Tuning a minibinder against a DsrE family protein

The target is a DsrE family protein from Neisseriales.

Target sequence: MKRFLFIINASPYGEERFLSAVRLALMLTDPEQEPVALQVFLMSDAVVAGLAGQETGGTAQNLGVMLAELVEAGAEVRLCRTCLASRGLLDAQFVAGAEIGNLGQLAAWTRAADQVLTF

Starting minibinder, 82 residues: SNHANDSPAQLIKRLKNIELYLEYAREVIARAERWFREAVRKGASKSAVEAHLSLWQAAIGRLERIQQEYRDSQEDLRNALA

In silico complex, binder last:
């Protein structure tokens, strides 16, 4: 079973790269397709997407729902500790199943991945 | 099912893929249970505890849906081999 690592730097707001990344990740969890091991590491401004309770408007693009769906499908979601700390977010409530991670874990995930995608 | 007209070879491959999804779904349930129990142990907020419980319940529901897909695909294979 192939391992896919998503490294997401892009802000979930003000642009579409974060949305594009999570749309692709969700498609990789489609049970009609061959299963993959999916790992998502949020860095830089992308860590903001890991905060609980965000309801982005419109018909479907709720960040919390999309991340929760990834976790329900078996994705491992980690938020960069240093990036959270520098934004004053270490004590925030996060989306269920999202965990604080570090660069050592990211490096281990990178070494183990069959595919690495950055956004 | 959407797979009733698939060949026996396609259905065998599908059953093997579903078996991997079942294995993963059981792992997700175990992780979600751990996250829920940890949230309770740490005295997390009511909303955080409820969110982890909801995740655990959703993981169980996902396993049940995958189990149904497995049974449906077994029936499709029996019909294709008849």
């Amino acid at each position: 079973m192939k391992r896919f690592l998503f490294i997401i730097n892009a802000s979930p707001y003000g642009e579409e790269r974060f949305l594009s990344a999570v749309r692709l990740a969700l498609m990789l969890t489609d049970p009609e397709q061959e299963p993959v091991a999916l790992q998502v590491f949020l860095m830089s401004d992308a860590v903001v997407a890991g905060l609980a309770g965000q309801e982005t408007g419109g018909t479907a693009q709720n960040l919390g729902v999309m991340l929760a769906e990834l976790v329900e499908a078996g994705a491992e979601v980690r938020l960069c500790r240093t990036c959270l700390a520098s934004r004053g977010l270490l004590d925030a409530q996060f989306v269920a199943g999202a965990e604080i991670g570090n660069l050592g874990q990211l490096a281990a995930w990178t070494r183990a991945a069959d595919q690495v995608l950055t956004f | 099912s959407n797979h009733a007209n698939d060949s026996p070879a396609q259905l065998i491959k599908r059953l093997k893929n579903i078996e991997l999804y079942l294995e993963y779904a059981r792992e997700v349930i175990a992780r979600a249970e751990r996250w829920f129990r940890e949230a309770v142990r740490k005295g997390a907020s009511k909303s955080a505890v409820e969110a982890h419980l909801s995740l655990w319940q959703a993981a169980i529901g996902r396993l049940e849906r995958i189990q149904q897909e497995y049974r449906d695909s077994q029936e499709d294979l029996r019909n294709a081999l008849a």

All structures and binding effects described here are computed, and none has been measured.

The first design makes the replacement E69M in the binder's second helix, and predicted binding is much stronger. The original glutamate sits close to the target's E32, putting two negative charges side by side. Methionine is uncharged and rests against the ring of target P31, while the binder's R62 gains a hydrogen bond to the backbone of target T29. The gain probably comes from trading repulsion for a nonpolar contact, though the two effects cannot be separated here. This design becomes the current lead.

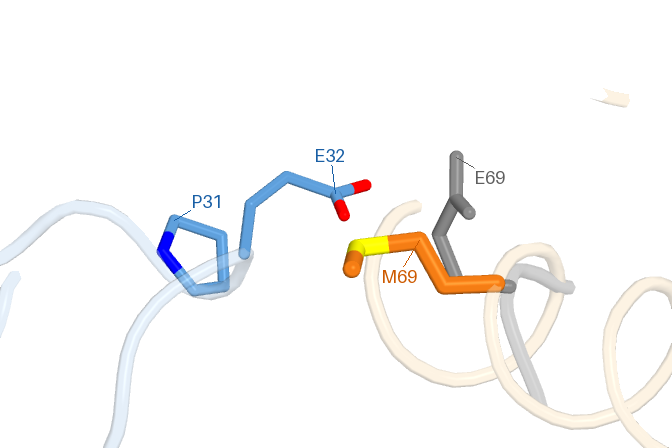
E69M, with the old side chain in gray, the new one in orange and target residues P31 and E32 in blue. Dashes in these pictures mark polar contacts in a single prediction; some don't hold up in repeat predictions, and the text doesn't count them.

L20G, in the binder's first helix, is predicted to bind worse. Leucine lies against target P35, which glycine hardly reaches, and a new contact between binder Y24 and target A37 does not make up the difference. Lost nonpolar packing is a likely cause, and glycine also tends to loosen helices. The current lead keeps L20.

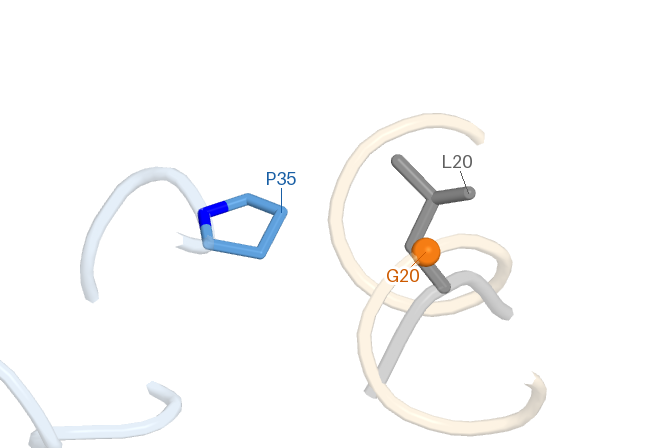
L20G beside target residue P35.

The replacement I18L, also in the first helix, is favored by the calculation. Isoleucine has no consistent contact with the target, and leucine only grazes target P31, so the contacts explain little. One possibility is that the helix is better off without isoleucine, whose side chain branches right beside the backbone. I18L joins E69M in the current lead.

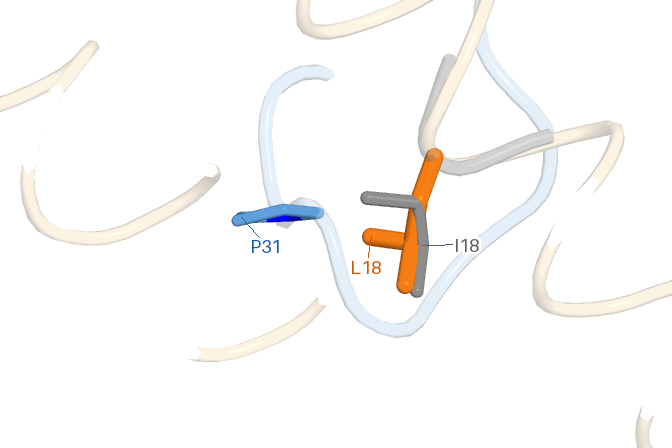
I18L with target residue P31.

One position earlier, N17Y leaves predicted binding about the same. Asparagine touches target P35, while the larger tyrosine spreads across Q33, E34 and P35 of the same target loop. Covering more of this largely polar stretch appears to add little, and N17 stays.

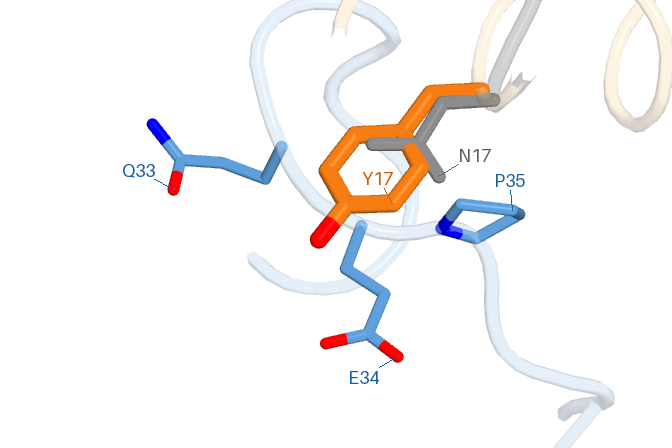
N17Y alongside target residues Q33, E34 and P35.

S47L, near the start of the second helix, is predicted to be neutral. Serine forms a hydrogen bond with target Q93, whereas leucine cannot make that bond and finds no lasting partner. The bond seems dispensable, as those exposed to water often are. The current lead is unchanged.

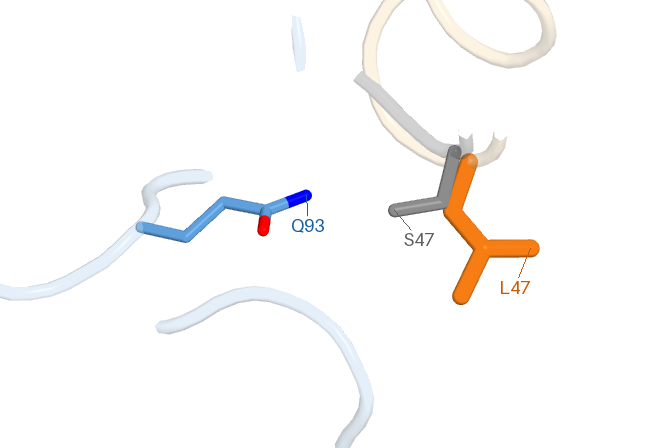
S47L and target residue Q93.

Next door, A48S is neither favored nor disfavored by the calculation. Alanine only brushes target Q93 in the current lead, and serine does the same, its added hydroxyl gaining no hydrogen bond to the target. A48 is retained.

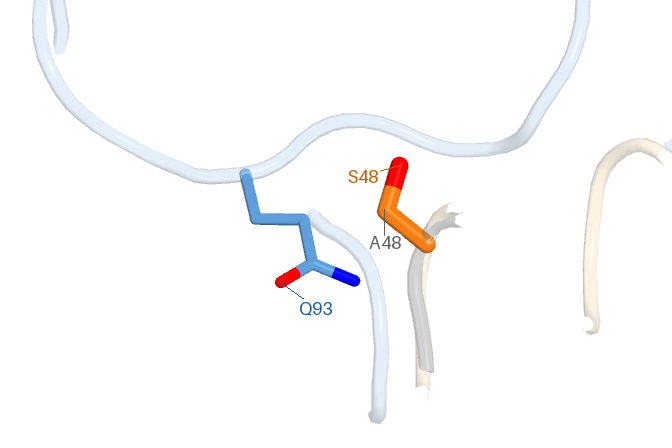
A48S near target residue Q93.

With Y24M in the first helix, the design is predicted to bind better. Tyrosine leans on target G74 and hydrogen bonds to its backbone. Methionine gives up both interactions and settles against the target's M1 instead. A flexible, nonpolar side chain may simply fit this spot better than a rigid ring, even at the price of a hydrogen bond. The current lead now carries E69M, I18L and Y24M.

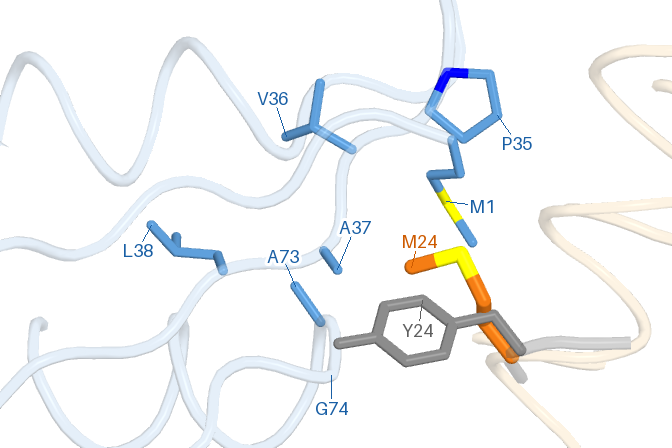
Y24M among target residues including M1, P35, A37 and G74.

K13F, earlier in the first helix, makes no real difference to predicted binding. Lysine has no persistent partner on the target, and phenylalanine just skims target E34, which binder N17 now contacts as well. A charged glutamate offers an aromatic ring little, which may be why nothing is gained. The replacement is dropped.

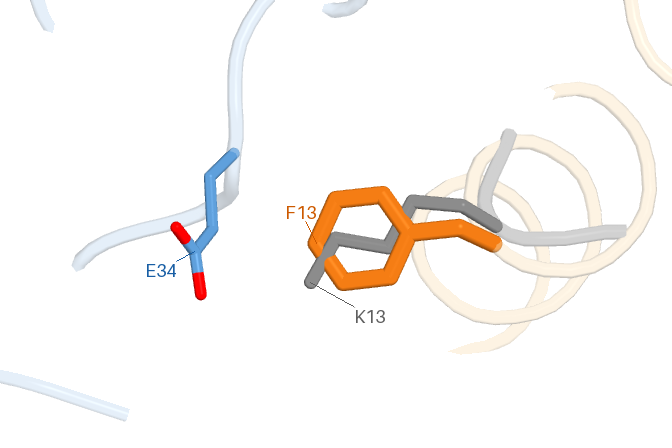
K13F with target residue E34.

In the loop between the binder's helices, S45L is predicted to be neutral. Serine's hydrogen bond to target Q93 gives way to a glancing touch from leucine. As at binder position 47, a single bond to this glutamine appears to matter little. The current lead keeps S45.

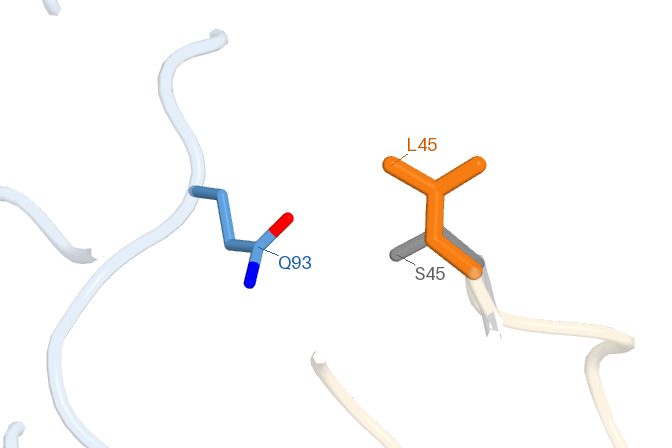
S45L next to target residue Q93.

The design with A58R, in the second helix, is predicted to bind about as well as the current lead. Alanine sits against target E72, and arginine preserves that contact while adding a salt bridge. The attraction may be offset by the cost of pinning down a long, well-hydrated side chain, and binder R65 already pairs with this glutamate in the current lead. A58 stays.

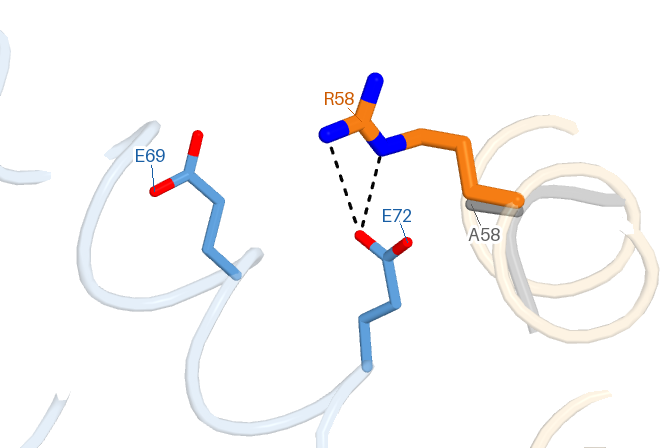
A58R with the target's E69 and E72.

Predicted binding also holds steady with Y21H in the first helix. Tyrosine hydrogen bonds to the target backbone at D30 and Q33 and lies across target P31, E34 and P35. The smaller histidine keeps the Q33 bond and both prolines, while binder N17 picks up target E34 and binder I66 meets target P31. Either polar ring seems able to serve here, perhaps with help from those other residues. Y21 is retained.

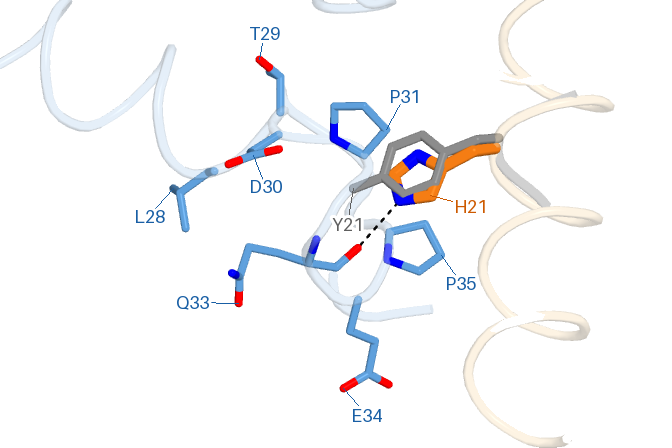
Y21H with target residues including D30, P31, Q33, E34 and P35.

L18G removes the side chain introduced earlier in the first helix, and is predicted to be neutral. The faint touch on target P31 disappears, and target E72 loses both its contact with binder R62 and its salt bridge with binder R65. Since glycine does about as well as leucine, the earlier gain may owe more to removing isoleucine than to anything leucine touches, though the contacts do not show why. L18 remains in the current lead.

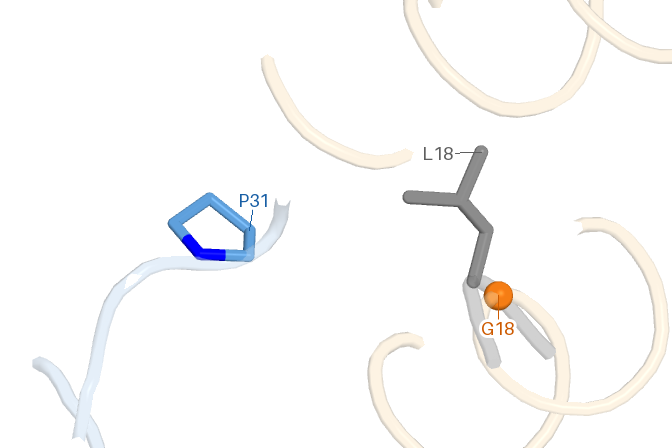
L18G and target residue P31.

The calculation is indifferent to R31S, further along the first helix. Arginine reaches the backbone of target G74 with a hydrogen bond, while the short serine makes no stable contact. The bond between binder S47 and target Q93 is lost too, suggesting that neither link is essential. The replacement is not carried forward.

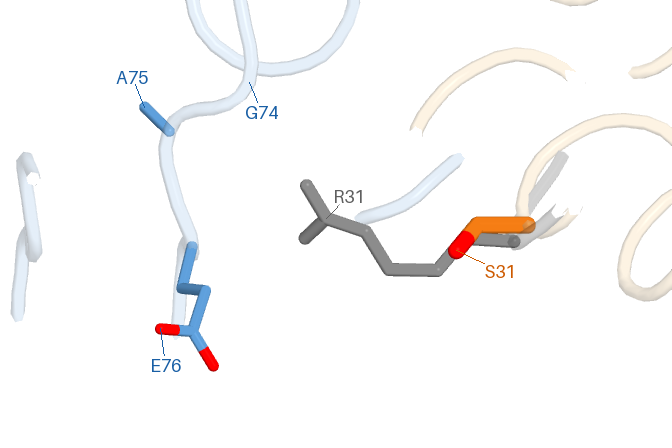
R31S with target residues G74, A75 and E76.

At the same position, R31T likewise leaves predicted binding essentially unchanged. Threonine also loses the bond to target G74 and forms nothing lasting in its place. With two small residues tolerated, the arginine appears to contribute little, although it stays in the current lead.

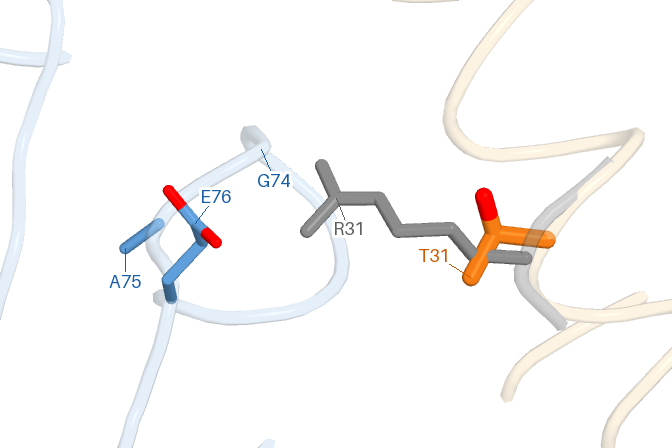
R31T with target residues G74, A75 and E76.

A58E, in the second helix, is predicted to be strongly deleterious. No reliable bound arrangement emerges for this design, so its contacts cannot be read. Alanine lies directly against target E72, however, and a glutamate in its place would bring like charges together. Because the larger arginine is tolerated here, charge is a likelier cause than size. The current lead keeps A58.

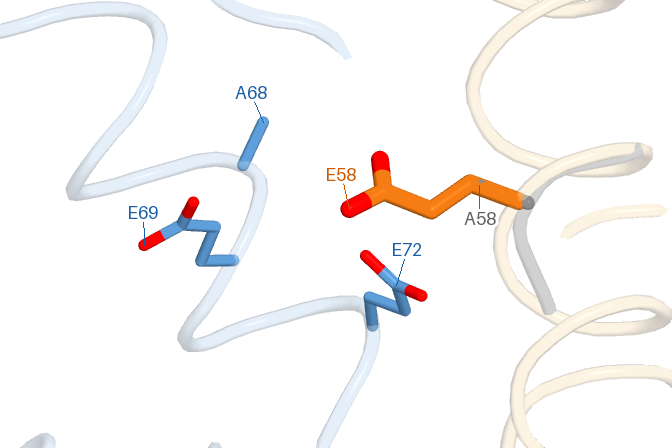
A58E laid onto the earlier design's pose, with the target's A68, E69 and E72.

S47Q, back at the start of the second helix, has no appreciable effect on predicted binding. Glutamine can form hydrogen bonds, yet it does not maintain serine's bond to target Q93, and binder S45 loses its bond to that residue as well. Even the two together seem expendable. S47 stays.

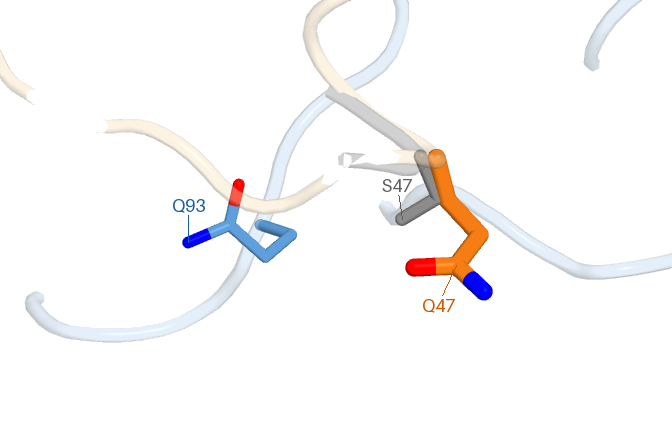
S47Q near target residue Q93.

The best design overall combines E69M, I18L and Y24M. It is predicted to bind much better than the starting design, and its interface is modelled with confidence.

Final sequence: SNHANDSPAQLIKRLKNLELYLEMAREVIARAERWFREAVRKGASKSAVEAHLSLWQAAIGRLERIQQMYRDSQEDLRNALA

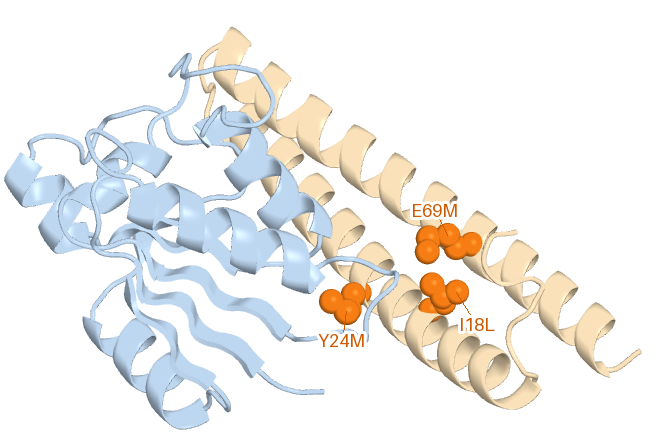
The whole final complex, with the target in pale blue, the binder in pale orange and the side chains from I18L, Y24M and E69M as orange spheres.

Against this target, the predictions favor nonpolar contact with the prolines of one loop and with the nearby N-terminus. That means methionine at binder position 69 against target P31, leucine at 20 against target P35, and methionine over tyrosine at 24 against target M1. Binder position 21 spans both prolines and bonds to the loop's backbone, with either tyrosine or histidine. At binder position 18, leucine is favored over isoleucine, although glycine does about as well as leucine. The binder's W35, H52 and L55 cover a second patch around target V71 and A96, but no design replaces them, so their importance is untested.

Above all, the predictions disfavor acidic side chains next to the target's glutamates, as at binder position 69 near target E32 and position 58 near target E72. Alanine is enough at 58, and glycine is best avoided at 20. An extra salt bridge to target E72, aromatic rings at binder positions 13 and 17, and the hydrogen bonds from binder positions 31, 45 and 47 all make little computed difference. The favored binder keeps its nonpolar side chains on the target's P31, P35 and M1, and its negative charges away from the target's E32 and E72.